Nanobody mutations against Rhizopus EFG1

The site on the Rhizopus rRNA-processing protein EFG1 is a helical surface where glutamates, lysines, glutamines and an arginine lie among leucines and a valine. A binder has to cover the hydrophobic groups while accommodating charges of both signs, which are costly to take out of water without a partner. All structures and changes in binding described here come from computation, and none from measurement.

Target sequence: MAFVNQQQQQQQRQGGFKRKRNNNAEVPESSSKIKKRIRDINRTLNKKNKDTLSAQAIIELKRKLRTLQYELGERVIDDKEQKMATKYHAVKHFERKKTERKINQIEKQLKEENDSEKKRELQVKLEEFKLNMLYIRNYPKTVPYVSLYPKDNENDEKSVARKQRILQEIKTALEKGDKSLREFTKSYRDKYREKLIKQGIIIIEPLAEDEEQQQQQEEGKEDEDDFFEK

Starting nanobody (VHH) sequence: QVQLVESGGGLVQAGGSLRLSCAASGSPLSLYSTGWYRQAPGKQRELVAAITVFGRPIYADSVKGRFTLSRDNAKNTVYLQMNSLKPEDTAVYYCNVLLFGSYWGQGTQVTVSS

Predicted starting complex, target first:
Amino acid sequence: MAFVNQQQQQQQRQGGFKRKRNNNAEVPESSSKIKKRIRDINRTLNKKNKDTLSAQAIIELKRKLRTLQYELGERVIDDKEQKMATKYHAVKHFERKKTERKINQIEKQLKEENDSEKKRELQVKLEEFKLNMLYIRNYPKTVPYVSLYPKDNENDEKSVARKQRILQEIKTALEKGDKSLREFTKSYRDKYREKLIKQGIIIIEPLAEDEEQQQQQEEGKEDEDDFFEK
Amino acid sequence: QVQLVESGGGLVQAGGSLRLSCAASGSPLSLYSTGWYRQAPGKQRELVAAITVFGRPIYADSVKGRFTLSRDNAKNTVYLQMNSLKPEDTAVYYCNVLLFGSYWGQGTQVTVSS
């Protein structure tokens, strides 16, 4: 059986879910442990006896440093996404179940309904709940969730605007196809990464192969500050 | 919430045309399914035409081929173009959002004389 390559982290498997077969990087380490390894390499590169290291050894240490810096950035973003998932798990679960139940109920009623007017009303309701399901399933993982079915009728204008914007973005991506919807989800992670780099929270030395990601972040940067405001 | 205002009603002879407008504020109409309803004297309010959140129009059988629904997202307005009007189309016409509806407004009167 062919192994799944860890280089496919964007399209095949997120993070290290199926990469436990790699001995040296088999398990993604915590951000704390990655930070310790970075400090150790920096200490080695800054010692007075650097002359005991070959030029090749220095190059290899610098390459490892860049790899660890990239991995640290990914763990920081993963930690943010997990924090948001934990915080909003219950409300998203309830809203998904509610929306799913409504869809199933309407689909069953459509099969049994003979009145043309009632069928038309049911068809309209079905499409709205299907959009609601797409919102719940595709809501950006780095952004605080805004409830579709608020209990207490709270209407924070900033949250309502965020909900409307994300709904419109999902609708637009859906019209362009499934690939565009996956790209929509990734774009919010990329925007958050660029925000952290800009703030100095993540330090990743740019490499030629990474300039394409930087260009994509520049194109979508203008709205991201509203979404990531604490 | 979304607020809706109907307009464009009037008196017209059978066979004539009218265009009704439903202007919205407070929220983009593209995020809702929007429908036109009508209520004739002594009858229940009925759905005449709706445009779904995905942009698919739906018509009552009594108006198919005569009425056309459209949406202008830039103006945040839904239109009902009514052609080949019949005296049976006489009613107060209302617009509303279907799943998360607002209060019913005053509506706009359409009167079709023979």

Numbering is sequential along each chain, with no antibody scheme. The nanobody ends at 114, so every higher number belongs to the target.

In the starting model, the binder's CDR1 loop meets target Gln164, Gln168 and Lys171, CDR2 lies over Glu127 and Leu131, CDR3 touches Val124 and Glu128, and the framework reaches Glu117 and Arg120. Each candidate is built from and compared with the incumbent, the best design so far.

1. With p.Phe54Leu/p.Tyr59Met, predicted affinity decreases, and the starting design remains the incumbent. Its Phe54 rests against target Glu127, Leu131 and Leu174, while Tyr59 hydrogen-bonds to Arg120 through its backbone. Leucine may cover that patch less fully than a ring, but the candidate has no reliable bound arrangement in which to check this.

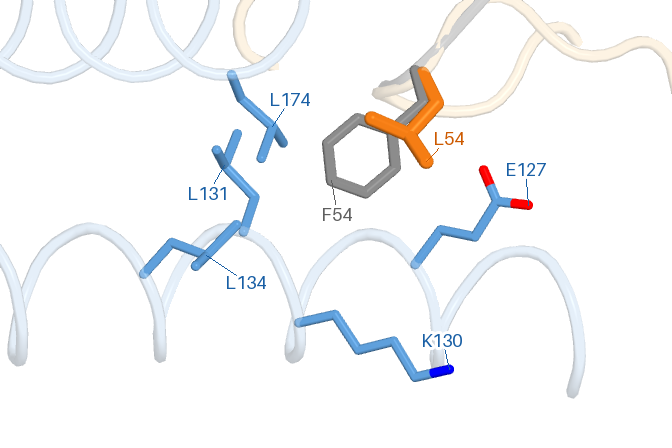
The p.Phe54Leu mutation, overlaid on the incumbent's pose near target Glu127, Leu131 and Leu174, with the old side chain gray, the new one orange and target residues blue. The close-ups each come from a single predicted structure, whose polar contacts are dashed; only those that persist from model to model count as bonds in the text.

2. The pair p.Val53Tyr/p.Arg56His is predicted to impair binding and is dropped. Binder Val53 fits against target Glu127, Glu128 and Leu131, and Arg56 forms a salt bridge with Glu127. The new contacts are uncertain, but tyrosine could crowd the valine's space, and a shorter, mostly neutral histidine is unlikely to preserve the ion pair.

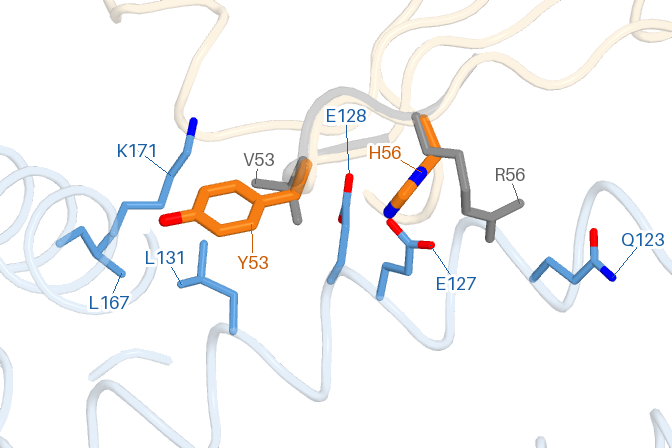
The p.Val53Tyr/p.Arg56His mutations, overlaid on the incumbent's pose beside target Glu127, Glu128 and Leu131.

3. For p.Arg56Pro/p.Leu99Thr, predicted affinity is lower, so the incumbent stays. Proline removes the charge that pairs with target Glu127 and constrains the CDR2 backbone. Threonine offers less nonpolar surface where binder Leu99 meets Glu128 and Phe129. Either could contribute, and the model cannot place this candidate with confidence.

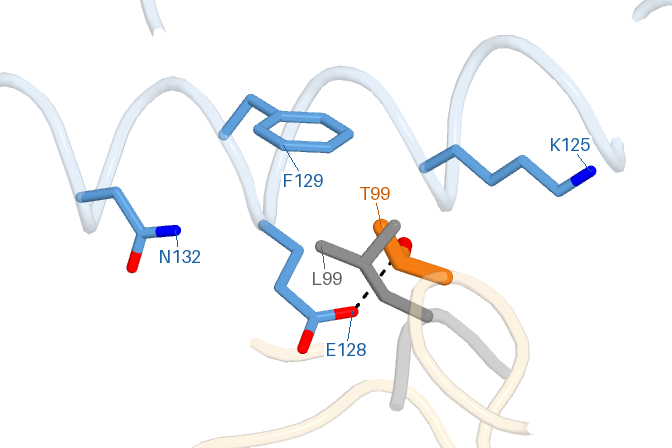
The p.Leu99Thr mutation beside target Lys125, Glu128, Phe129 and Asn132.

4. On introducing p.Pro28Ser/p.Ser30Asp, predicted affinity falls, and neither mutation is kept. Binder Pro28 only grazes target Gln164, whereas Ser30 hydrogen-bonds to Gln168 and, through its backbone, to Lys171. No dependable pose emerges. Losing proline may loosen CDR1, and aspartate cannot donate a hydrogen bond as the serine hydroxyl can.

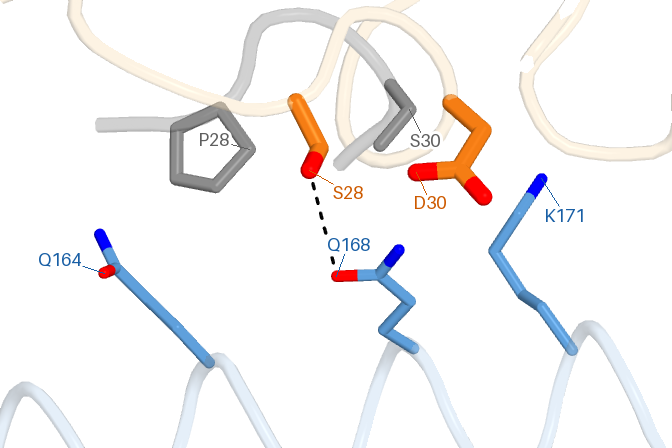
The p.Pro28Ser/p.Ser30Asp mutations with target Gln164, Gln168 and Lys171.

5. The candidate p.Pro28Tyr/p.Ser30Glu is less likely to bind, by the model, and is set aside. Its placement is unresolved. Although target Lys171 is nearby, a long acidic side chain may be a poor substitute for the small hydroxyl that bonds to Gln168. The simultaneous loss of proline prevents a clean attribution.

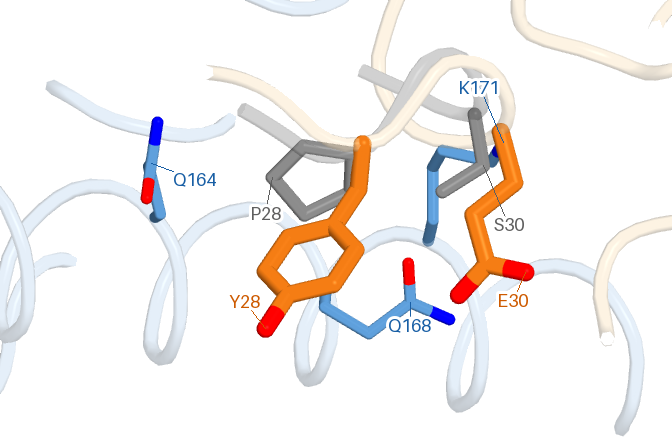
The p.Pro28Tyr/p.Ser30Glu mutations with target Gln164, Gln168 and Lys171.

6. With p.Phe54Lys/p.Tyr59Gln, predicted affinity falls, leaving the incumbent in place. Lysine could in principle pair with target Glu127, but it also brings a charge to the leucines that Phe54 covers. Glutamine retains the backbone that bonds to Arg120, though without a trustworthy pose the fate of that bond is unknown.

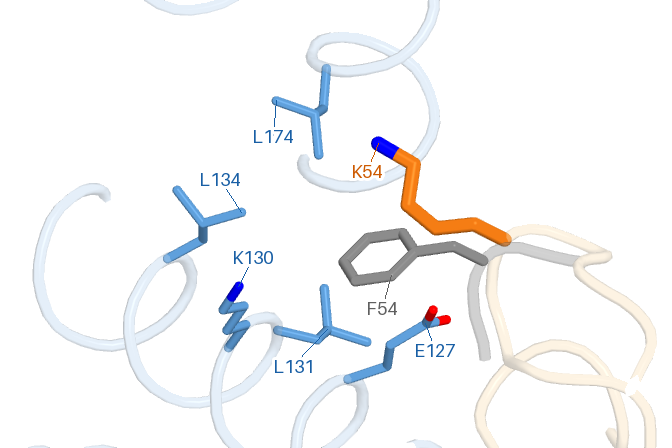
The p.Phe54Lys mutation, overlaid on the incumbent's pose near target Glu127, Lys130 and Leu131.

7. Combining p.Leu31Asp/p.Phe54Asn is predicted to impair binding, and the pair is discarded. Binder Leu31 lies against target Gln164, Leu167 and Gln168, so both mutations put polar groups where hydrophobic ones meet target leucines. Lost nonpolar contact is a plausible cause, although the candidate's geometry is uncertain.

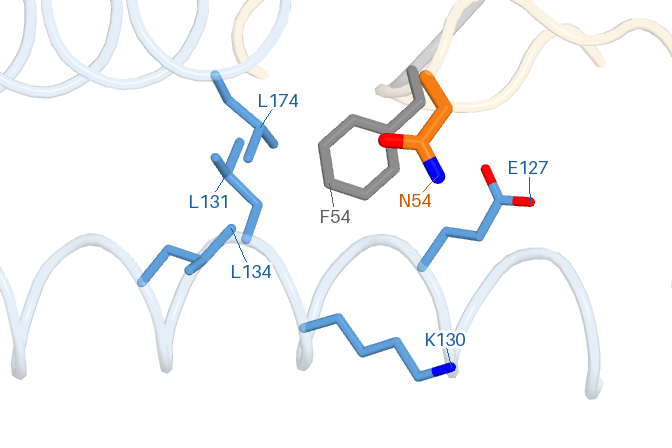
The p.Phe54Asn mutation, overlaid on the incumbent's pose near target Leu131, Leu134 and Leu174.

8. For p.Phe54Arg/p.Ile58Trp, predicted affinity decreases, and the starting design stands. Arginine puts a charge by target Leu131, while tryptophan adds bulk where binder Ile58 leans on Arg120. No convincing complex results. Every replacement of Phe54 has accompanied a decline, which suggests that the ring matters, but each came with a second mutation.

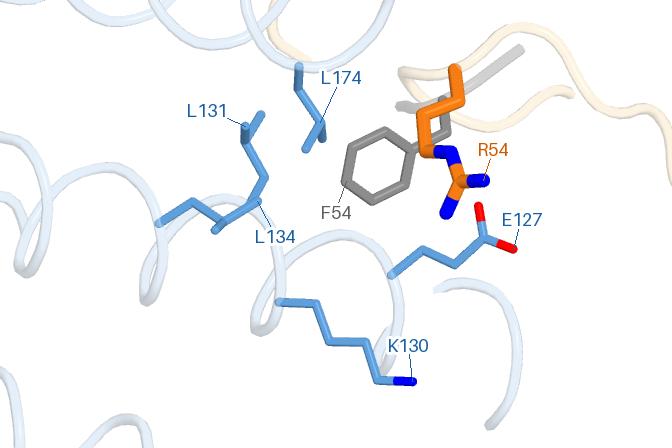
The p.Phe54Arg mutation, overlaid on the incumbent's pose near target Glu127, Leu131 and Leu174.

9. With p.Leu31Val/p.Leu98Asn, predicted affinity rises sharply, and this candidate becomes the incumbent. Binder Val31 keeps only the contact with target Gln168, and Asn98 brushes Glu128 where leucine lay against Val124. Elsewhere, binder Phe100 settles onto Lys163 and Leu167, Arg71 is no longer close to the like-charged Lys171, and Ser33 loses its backbone bond to Glu128. The smaller side chains may let the loops seat differently, but neither mutation can be credited alone.

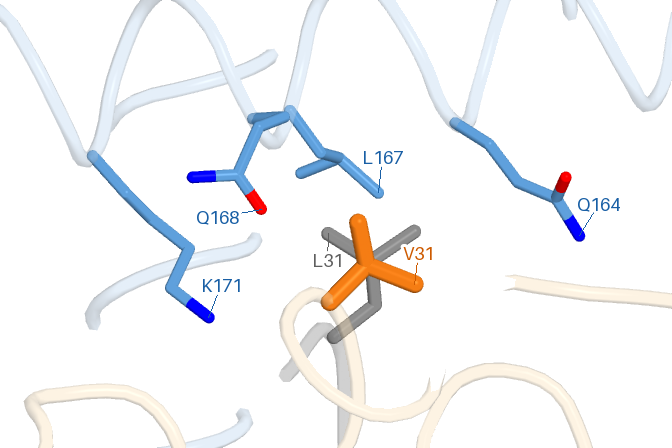
The p.Leu31Val mutation among target Gln164, Leu167, Gln168 and Lys171.

10. For p.Ile58Trp/p.Phe100Leu, predicted affinity is far lower, so candidate 9 is retained. There, binder Ile58 contacts target Arg120, and Phe100 contacts Leu148, Lys163 and Leu167. The new side chains cannot be located reliably. Both candidates carrying Trp58 fare worse, which hints at excess bulk beside Arg120 without isolating it.

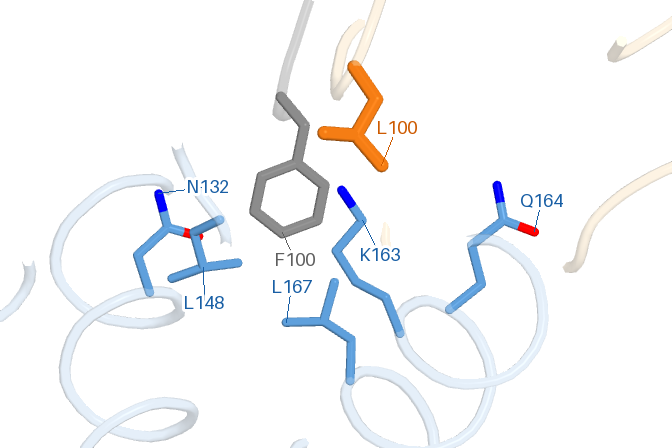
The p.Phe100Leu mutation near target Leu148, Lys163 and Leu167.

11. The pair p.Thr34Val/p.Gly55Asp is predicted to improve binding and is carried forward. Binder position 34 has no stable target contact before or after, and Asp55 replaces a noncontacting glycine with a negative charge near target Glu175. Binder Leu47 gains a backbone bond to Glu117, while the bonds from Tyr59 to Arg120 and from Asp61 to Ser116 disappear. Among like charges, binder Lys64 leaves Arg120, but Arg71 returns toward Lys171. These mixed changes do not explain the gain.

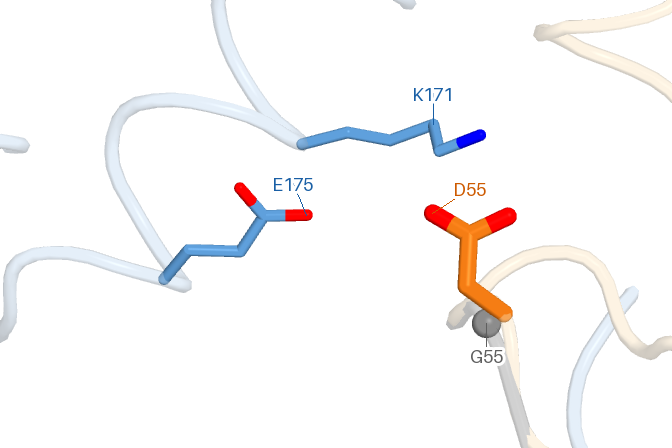
The p.Gly55Asp mutation with target Lys171 and Glu175.

12. With p.Tyr32Arg/p.Ala50Ile, predicted affinity falls steeply, and candidate 11 remains the incumbent. Binder Tyr32 lightly touches target Gln164, whereas Arg32 finds no lasting partner. Ile50 presses on Val124, which alanine scarcely reaches, but binder Thr52 loses its own contact with that valine. The larger side chain may displace its neighbor, though the new charge in CDR1 could also be responsible.

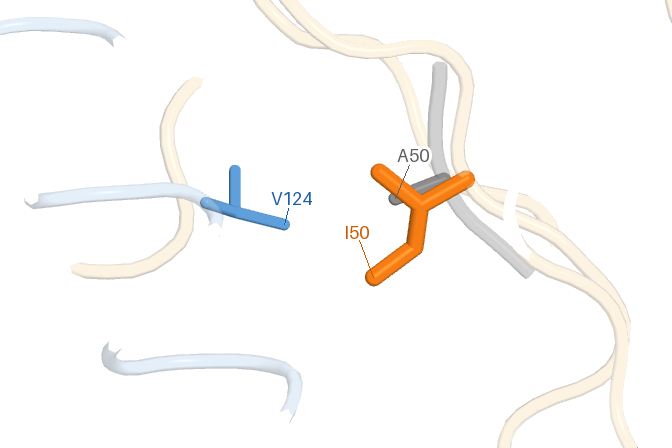
The p.Ala50Ile mutation beside target Val124.

13. The candidate p.Ser33Lys/p.Phe100Tyr is much less likely to bind, by the model, and is rejected. Binder Ser33 hydrogen-bonds to target Glu128. Lys33 forms no salt bridge in its place and lies against Val124, which Thr52 again ceases to touch. Tyr100 gains a hydrogen bond to Lys163 but leaves Leu148 and Leu167. One reading is that lysine is too long for the serine's position, however suitable its charge.

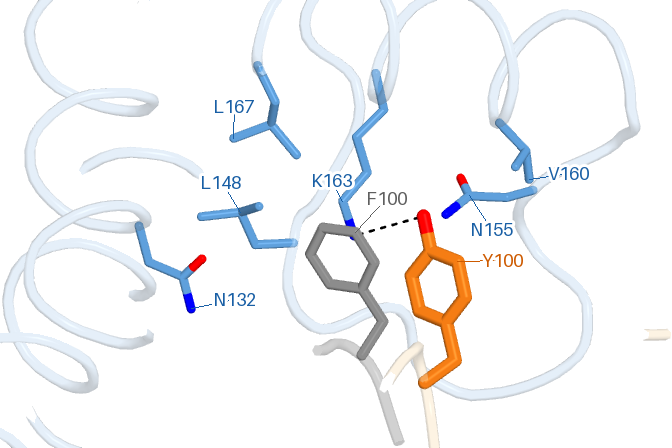
The p.Phe100Tyr mutation near target Leu148, Lys163 and Leu167.

14. For p.Pro28Ala/p.Ser30Asp, predicted affinity decreases, and the incumbent is unchanged. Binder Ala28 loses the contact that proline now makes with target Gln164. Asp30 keeps the backbone bond to Lys171 but loses the bond to Gln168. Binder Tyr59 regains its backbone bond to Arg120, while Lys64 approaches that same positive residue. The CDR1 losses fit candidates 4 and 5, still without separating the two positions.

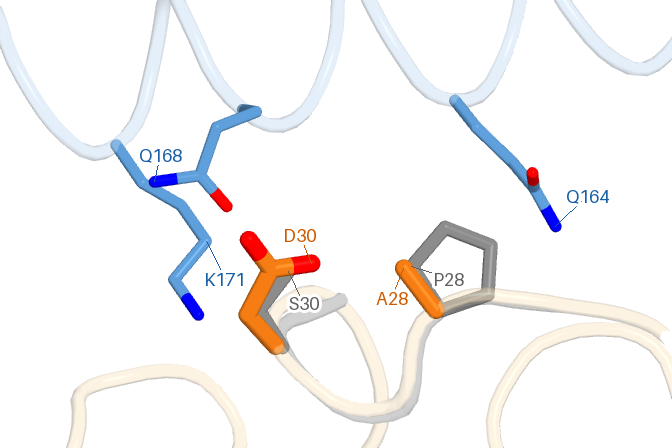
The p.Pro28Ala/p.Ser30Asp mutations with target Gln164, Gln168 and Lys171.

15. With p.Phe100Asn/p.Gly101Pro, predicted affinity increases, and both mutations are kept. Binder Asn100 gives up the ring's contacts with target Leu148, Lys163 and Leu167, and position 101 has no persistent contact in either form. The contacts therefore do not account for the result. Proline may restrict CDR3 to a useful shape, but this is conjecture.

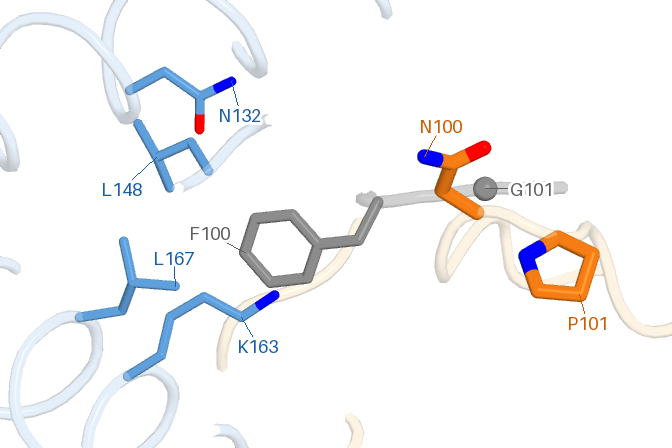
The p.Phe100Asn/p.Gly101Pro mutations with target Asn132, Leu148, Lys163 and Leu167.

Candidate 15 is the best design overall and carries p.Leu31Val/p.Thr34Val/p.Gly55Asp/p.Leu98Asn/p.Phe100Asn/p.Gly101Pro. Its predicted affinity is far higher than that of the starting design, and its interface is modelled with confidence.

Final sequence: QVQLVESGGGLVQAGGSLRLSCAASGSPLSVYSVGWYRQAPGKQRELVAAITVFDRPIYADSVKGRFTLSRDNAKNTVYLQMNSLKPEDTAVYYCNVNLNPSYWGQGTQVTVSS

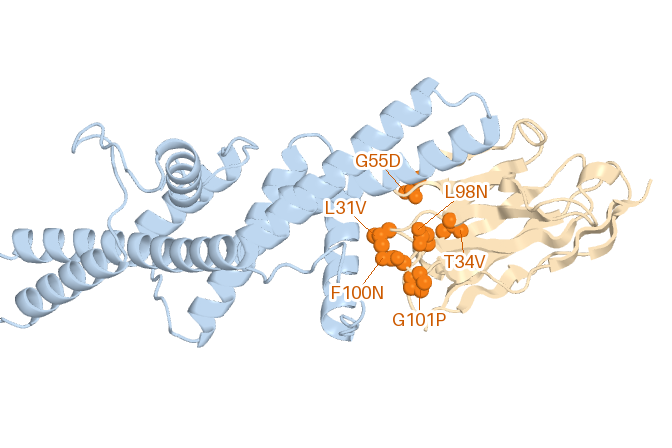
The whole final complex, with the target pale blue, the binder pale orange and the side chains that differ from the start as orange spheres.

The predictions favor an interface carried mainly by CDR1 and CDR2. In CDR1, hydroxyl-bearing residues suit the target's polar groups: binder Ser27 and Tyr32 bond to Gln164, Ser30 to Gln168, and Ser33 to Glu128. Compact nonpolar residues fill in, with Pro28 against Gln164 and Val31 against Leu167 and Gln168 in the final model.

In CDR2, they favor hydrophobic cover edged by complementary polar groups. Binder Val53 and the aromatic Phe54 cover target Leu131, Thr52 and the positive Arg56 engage Glu127, and Ile58 rests on Arg120, which pairs with framework Asp61. Asp55 forms a salt bridge with Lys171 in the final model, despite remaining near Glu175. CDR3 ends with no steady target contact and accommodates asparagine at 98 and 100 and proline at 101.

Because mutations come in pairs, the cautions are provisional. The predictions argue against replacing binder Phe54 or Arg56, making position 30 acidic while removing Pro28, placing long basic side chains at 32 or 33, and adding bulk at 50, 53 or 58.